Editing a nanobody against HypA

The target is the hydrogenase maturation factor HypA: MHELPITENILSIALKHAQAAGARRVTDIHIVLGKFSSIVDDSVQFYWDLISGGTICEGARLHFQRLTPRMRCQDCQHEFEVTGEIQPCPQCNSLNLTLLSGDEFYLESIEIER

The starting nanobody, numbered sequentially along its chain, is: QVQLVESGGGLAKPGGSLRLSCVATGTLYSIDIMGWYRQAPGKDRELVAEIYKYGVRWYADSVKGRFTISRDDAKNAVYLQMSDLKSEDTAVYYCNIIDKDEDSEDDTEYVYWGQGTRVTVSS

This is the structural model for those sequences.
Amino acid sequence: MHELPITENILSIALKHAQAAGARRVTDIHIVLGKFSSIVDDSVQFYWDLISGGTICEGARLHFQRLTPRMRCQDCQHEFEVTGEIQPCPQCNSLNLTLLSGDEFYLESIEIER
Amino acid sequence: QVQLVESGGGLAKPGGSLRLSCVATGTLYSIDIMGWYRQAPGKDRELVAEIYKYGVRWYADSVKGRFTISRDDAKNAVYLQMSDLKSEDTAVYYCNIIDKDEDSEDDTEYVYWGQGTRVTVSS
Repeated sequence: MHELPITENILSIALKHAQAAGARRVTDIHIVLGKFSSIVDDSVQFYWDLISGGTICEGARLHFQRLTPRMRCQDCQHEFEVTGEIQPCPQCNSLNLTLLSGDEFYLESIEIER
Repeated sequence: QVQLVESGGGLAKPGGSLRLSCVATGTLYSIDIMGWYRQAPGKDRELVAEIYKYGVRWYADSVKGRFTISRDDAKNAVYLQMSDLKSEDTAVYYCNIIDKDEDSEDDTEYVYWGQGTRVTVSS
């Protein structure tokens, strides 16, 4: 997965909202991503450092919040959290599982200077 | 007729916490900015924190890292979570909103202020 297009999208959204608020600088960026997301924090940080130069987001501190994945068993409808490797349904031992959450990636908030 | 009602002020010890609330009632268009100001005895009113639409936040340097502003648009409310309180945080705190009529020709803005809630931090 290319982290560059996703990082560009976050920067675009942050710039749009910061400019609408009359910001001189963006100091902090809060990003939510699921633990099962293929997005790697260090890759996002690397591309951010590369593409944010010359913008009011340059030098902003990135904060990543990882969400614990949740699954649903399609055979018994049991929902459970996954903290390690994906396992069979703890209730019925089925492998017929659907991901409910844990692959998210989005901008949660920004902090600015004026 | 819009009214702002503040609550949550009071006495705290240094290092303590308080949570200020402000709820706007009345007919509003679209609240653009909500914020908290404070005025210490003998000083000018100063802006402490603002929150814009879409999760954009601003903090004065003196409170950054200690205070958190949030809003609930369903309730027309703004909150200030104050942590690690210091004696210099002693002041009357005023909530403020800027309500914007985006359908008007000039995007008319209406500014409203609360009556203030007193915060005292003393040992």

All structures and binding effects described here come from computation, not measurement.

Binder W58 lies in CDR2, and E102 and V111 in CDR3. Their contacts are unknown, since the starting design cannot be placed reliably on HypA. Compare the W58F/E102D/V111D variant with that start: which is predicted to bind more tightly?

Result: The variant, which becomes the running best. F58 rests against target I112, E113 and R114, while neither new aspartate makes lasting contact. The smaller ring may fit better, though no edit is tested alone.

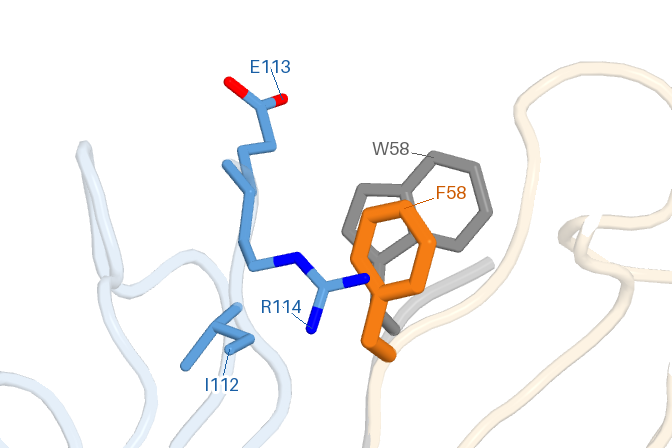
W58F beside target I112, E113 and R114, with the old side chain gray, the new one orange and target residues blue. The close-ups each come from a single predicted structure, whose polar contacts are dashed; the text goes by what most predictions agree on, which may be fewer bonds.

In CDR2, binder R57 hydrogen-bonds to target S109 and pairs its backbone with strand residues I110 and I112. Binder F58 touches target I112, E113 and R114. Would you keep the R57I/F58Y variant or drop it?

Result: Keep it; predicted binding improves, and both edits carry forward. I57 retains the backbone pairing and trades the S109 bond for packing against target E111, while Y58 touches target I112 and R114. Isoleucine favors extended backbones, which may steady the pairing.

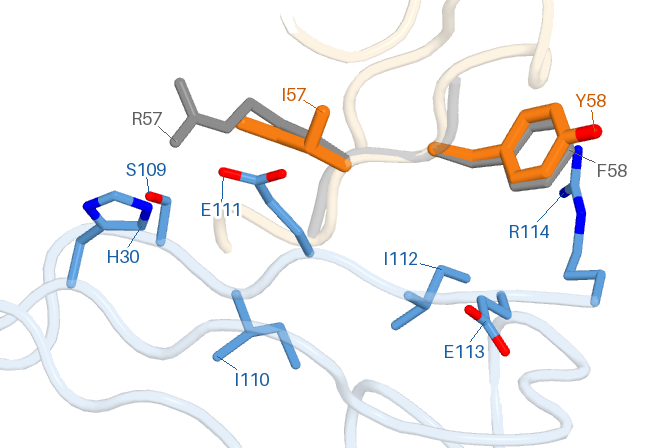
R57I/F58Y with target H30 and S109 through R114.

Binder Y54 leans on H17 in a target helix, and binder V56 sits between helix and strand, touching target H17, A21, I110 and I112. Does Y54S/V56M, also in CDR2, make a better or a worse binder?

Result: A far worse one, by prediction. The binder shifts, with S54 touching target P5 and I6 and hydrogen-bonding to N9, and M56 meeting target I6, N9, I10, F105 and Y106. Losing the ring while lengthening residue 56 plausibly spoils the original fit.

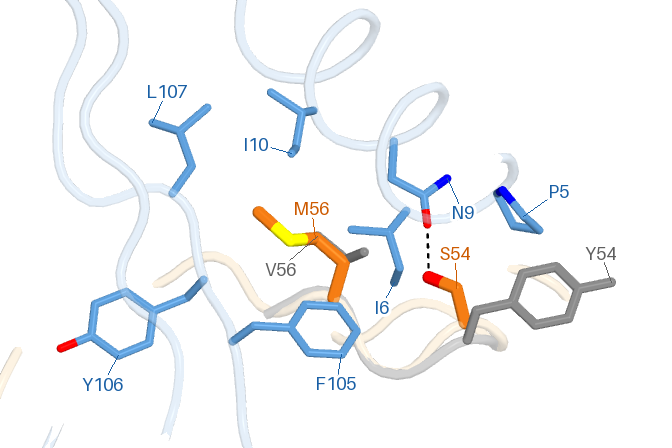
Y54S/V56M near target P5, I6, N9 and F105, with the old binder overlaid on the new pose.

Y54N/V56R replaces the same binder pair, the ring on target H17 and the valine between helix and strand. Would this variant outcompete the running best?

Result: No, it is expected to lose badly, and no reliable complex emerges. A long, charged arginine probably suits the valine's largely nonpolar niche poorly, although the lost ring may also matter.

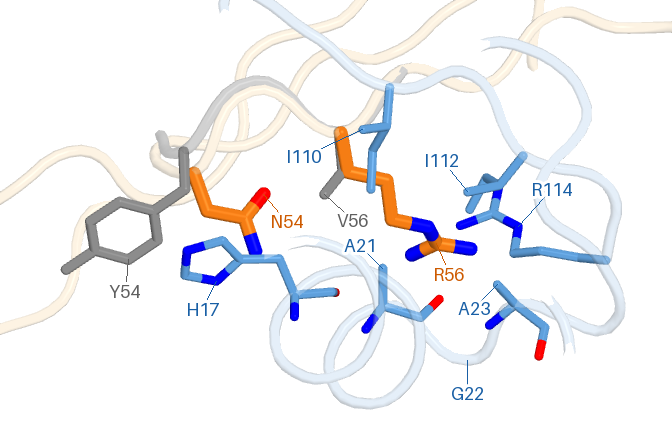
Y54N/V56R overlaid on the earlier pose, near target H17, A21, I110 and I112.

Binder V56 occupies that niche, I57 pairs with the target strand and touches E111, and binder Y58 meets target I112 and R114. What is your call on V56I/I57R/Y58F: keep, cut or indifferent?

Result: Indifferent; computed binding is about level, so the running best stays. Yet the pose changes. R57 pairs its backbone with target F105 and L107, I56 touches target N9, I10 and F105 through L107, and F58 meets target I13, H17 and L107. Pairing with another stretch of backbone may compensate for the lost contacts.

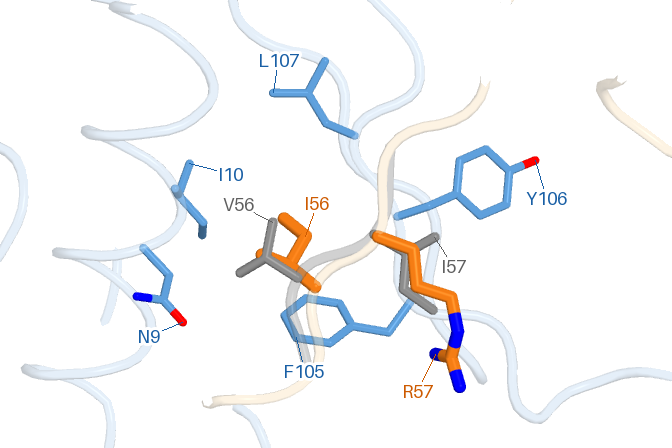
V56I/I57R near target N9, I10 and F105 through L107, with the old binder overlaid on the new pose.

Binder Y52, in CDR2, touches target A21 and hydrogen-bonds to R114, while binder V56 bridges helix and strand. Is Y52H/V56L a favorable change?

Result: No, it is predicted to be strongly unfavorable, leaving the binder without a dependable placement. Leucine may be the wrong size or shape for the valine's space, but its effect cannot be separated from the histidine's.

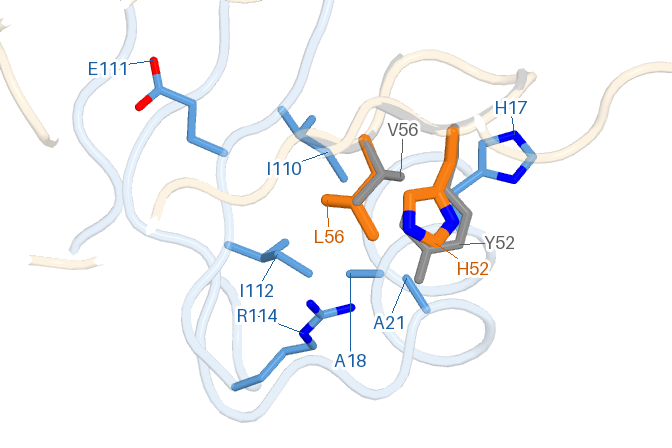
Y52H/V56L overlaid on the earlier pose, near target H17, A21, I112 and R114.

Y52D/Y54F replaces the binder tyrosine contacting target A21 and R114, and removes the hydroxyl from the ring on target H17. Which is predicted to bind more tightly, this variant or the running best?

Result: The variant, and both edits carry forward. F54 still lies against target H17, while D52 only grazes A21 and lacks the bond to R114. These contacts do not explain the gain, though an acidic residue near that arginine might help.

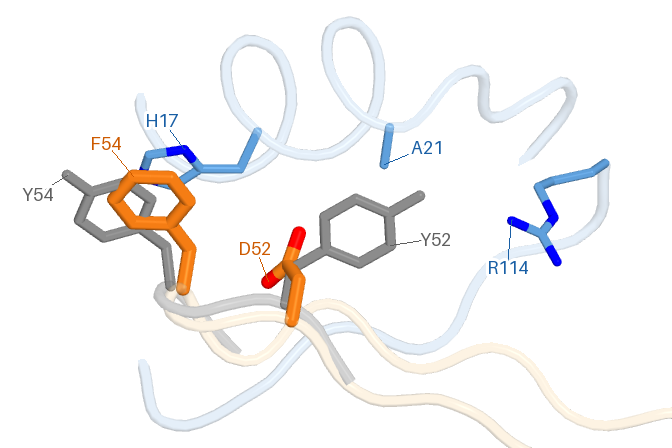
Y52D/Y54F with target H17, A21 and R114.

Binder D52 just brushes target A21, and binder T108, in CDR3, has no lasting contact. Would you keep the D52F/T108D variant or drop it?

Result: Drop it; modelled binding suffers. F52 makes fuller contact with target A21, and D108 stays off the interface. Added contact is no guarantee of improvement, and the cost could come from either edit.

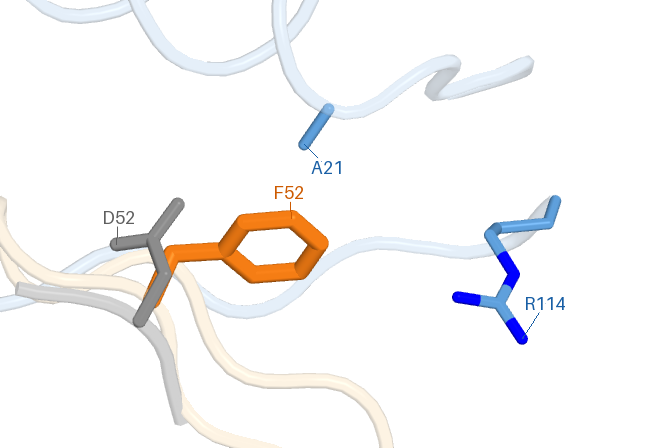
D52F with target A21 and R114.

Binder F54 covers target H17, and binder G55 forms a backbone hydrogen bond with target I110. Does F54M/G55Y turn this into a better or a worse binder?

Result: Neither; predicted binding is comparable, and the running best stands. M54 keeps the H17 contact, and Y55 keeps the backbone bond while touching target S109. Methionine seems able to supply nonpolar surface in place of the ring.

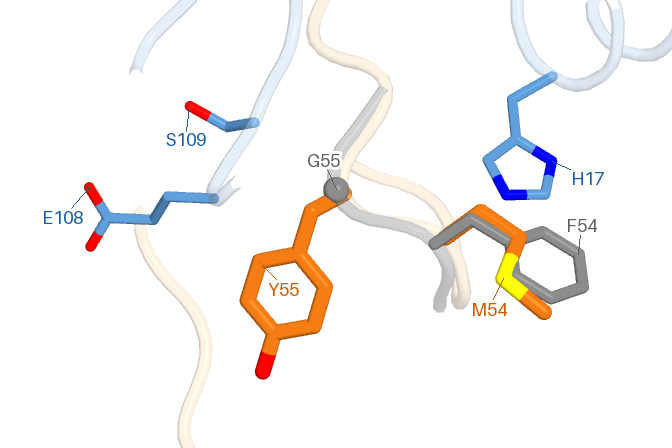
F54M/G55Y with target H17, E108 and S109.

Binder G55 bonds to the backbone of target I110, Y58 lies against target I112 and R114, and Y59 against target E111. Would G55T/Y58Q/Y59N outcompete the running best?

Result: No, it is predicted to fall far behind, with no trustworthy pose. Swapping two rings for smaller polar groups probably removes useful packing, and threonine may strain the backbone at 55.

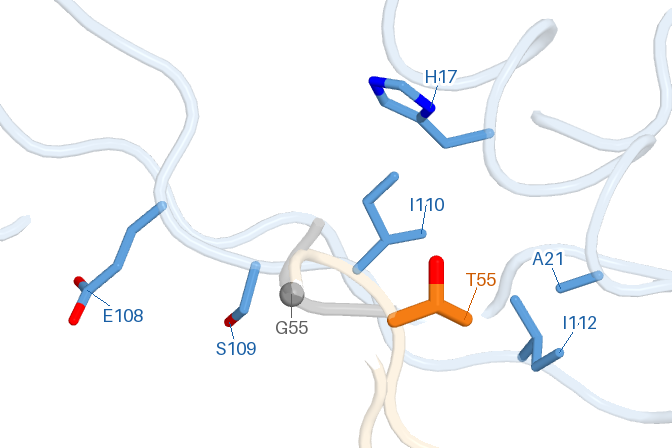
G55T overlaid on the earlier pose, near target H17, E108, S109 and I110.

Binder F54 rests on target H17, while binder S104, in CDR3, has no regular partner on HypA. Is F54Y/S104G one to keep, cut or be indifferent to?

Result: Cut; computed binding worsens sharply, and the placement becomes uncertain. The contacts offer no clear cause. Tyrosine at 54 is tolerated in the earlier designs carrying Y52, so its effect may depend on its neighbors, or the glycine may loosen CDR3.

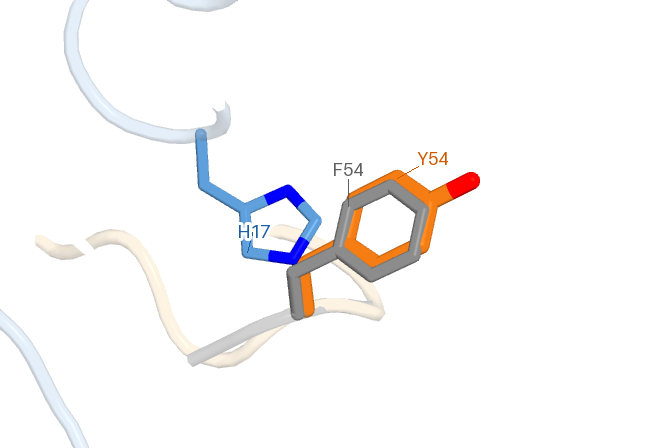
F54Y overlaid on the earlier pose, beside target H17.

Binder G55 holds target I110 through its backbone, and binder Y59 lies along target E111. Could you say whether G55N/Y59H is favorable?

Result: It is neutral in the prediction, and is not carried forward. N55 keeps the I110 bond, adds one to the backbone of target E108 and touches S109, but H59 hardly reaches E111. Binder framework residue K64 loses a hydrogen bond to target T27 and gains a salt bridge with E113. The gains and losses may cancel.

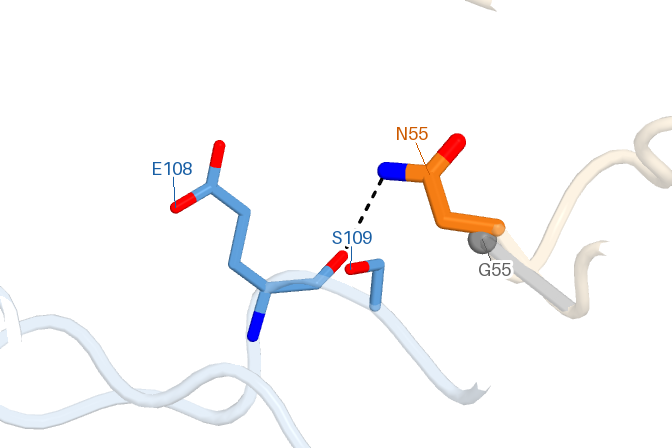
G55N with target E108 and S109.

Binder F54 contacts target H17, V56 fills the space between the target's helix and strand, and I57 pairs with target I110 and I112. Compare F54T/V56F/I57Y with the running best: which is expected to bind more tightly?

Result: The running best, by a wide margin. The variant finds no convincing position on HypA. A phenyl ring probably crowds the valine's niche, though the other edits may contribute.

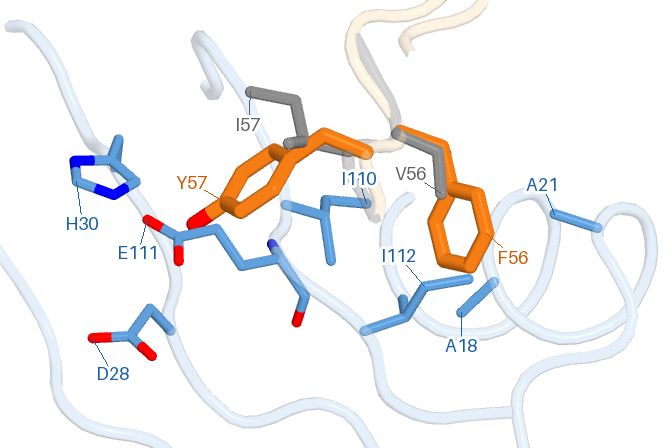
V56F/I57Y overlaid on the earlier pose, near target A18, A21, H30 and I110 through I112.

Binder F54 sits on target H17, and binder I57 touches target E111 while pairing with the strand. Would you keep or drop F54Y/I57H?

Result: Drop it; predicted binding suffers greatly, and no pose can be trusted. Histidine may support strand pairing less well than isoleucine. This variant shares F54Y with another large loss, which casts suspicion on the hydroxyl in this background without isolating it.

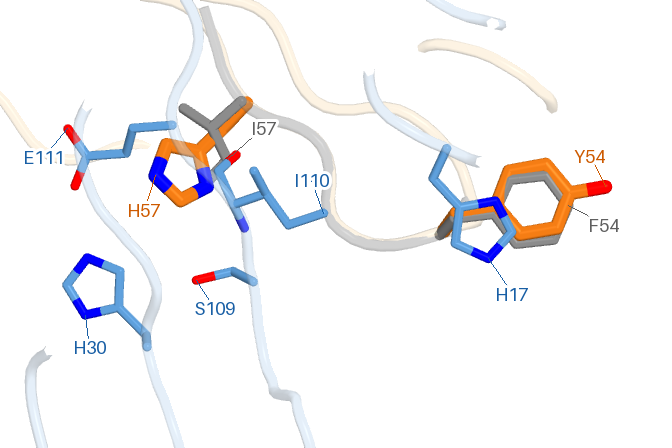
F54Y/I57H overlaid on the earlier pose, near target H17, H30 and S109 through E111.

Binder D52 skims target A21, and the ring of binder Y59 meets target E111. Does D52K/Y59Q give a better or a worse binder?

Result: A worse one, as modelled. K52 also only skims A21, and Q59 hydrogen-bonds to E111. That bond may not repay the lost ring packing, or a positive charge near target R114 may be unwelcome.

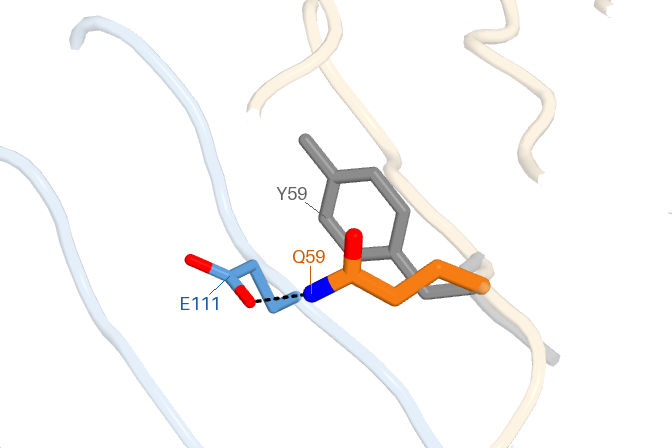
Y59Q with target E111.

Binder I57 runs along target I110 through I112, and binder Y58 touches target I112 and R114. Would the I57R/Y58F variant outcompete the running best?

Result: No, it is predicted to lose. R57 and F58 keep the same partners, so the contacts do not explain the drop. The outcome does agree with the earlier gain from the opposite edits, supporting I57 and Y58 as a pair.

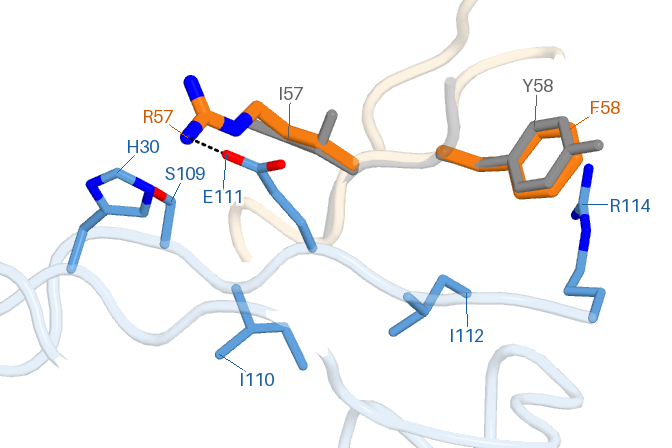
I57R/Y58F with target H30, S109 through I112, and R114.

Binder V56 nestles among target H17, A21, I110 and I112, while binder Y58 and Y59 together cover target E111, I112 and R114. What is your call on V56Y/Y58L/Y59Q: keep, cut or indifferent?

Result: Cut; computed binding is far worse, with no dependable complex. The likely trouble is too much bulk at 56, the loss of two flat packing surfaces, or both.

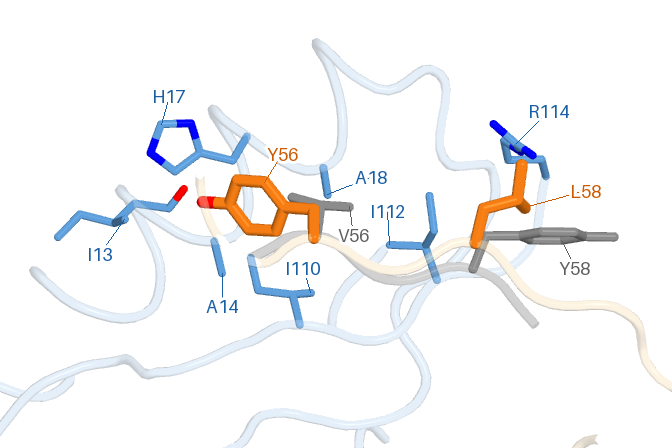
V56Y/Y58L overlaid on the earlier pose, near target H17, A18, I110, I112 and R114.

Binder G55 and I57 both hydrogen-bond to the target strand's backbone, and I57 also touches target E111. Is G55E/I57L a favorable change?

Result: No, the prediction is strongly unfavorable, and the binder cannot be placed with confidence. Tyrosine and asparagine are accommodated at 55, so size alone is an unlikely cause. Glutamate may be repelled by target E108, and leucine lacks the beta branching that suits a strand.

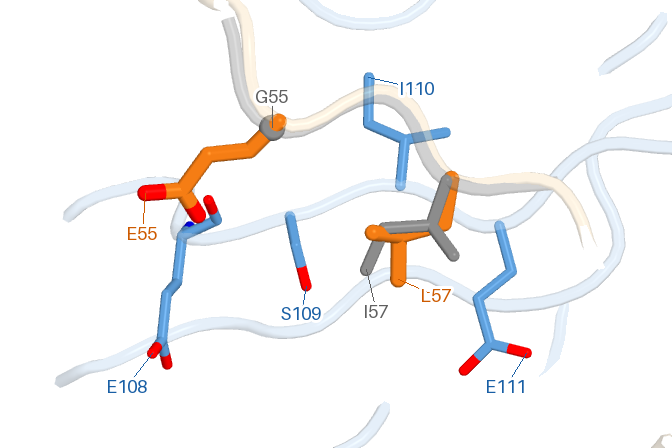
G55E/I57L overlaid on the earlier pose, near target E108 through E111.

The overall best design carries Y52D/Y54F/R57I/W58Y/E102D/V111D. It is predicted to bind far better than the start, with moderate confidence in its interface.

Its sequence is: QVQLVESGGGLAKPGGSLRLSCVATGTLYSIDIMGWYRQAPGKDRELVAEIDKFGVIYYADSVKGRFTISRDDAKNAVYLQMSDLKSEDTAVYYCNIIDKDDDSEDDTEYDYWGQGTRVTVSS

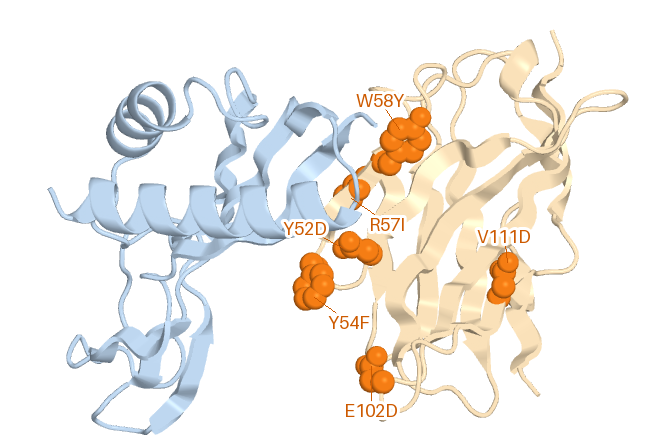
The whole final complex, with the target pale blue, the binder pale orange and side chains that differ from the start as orange spheres.

The predictions favor a binder whose CDR2 pairs with the HypA strand, with binder positions 55 and 57 making backbone bonds to target I110 and, from 57, I112. They favor a compact valine at 56, between that strand and target H17 and A21, and a nonpolar phenylalanine, or perhaps methionine, at 54 against H17. Isoleucine at 57 and tyrosines at 58 and 59 cover target E111, I112 and R114. Around this core, binder E50 forms a salt bridge with target R114, and binder K64 forms one with target D28 while hydrogen-bonding to T27. CDR3 makes no steady contribution to the contacts.

Aspartate is the favored choice at binder 52 despite its scant contact, and 55 accepts glycine, asparagine or tyrosine. The predictions argue most consistently against enlarging V56, since every such variant loses or changes the pose. They also disfavor variants with threonine or glutamate at 55, tyrosine at 54 alongside D52, or no rings at 58 and 59. Because the edits come in groups, these preferences are inferences from combinations.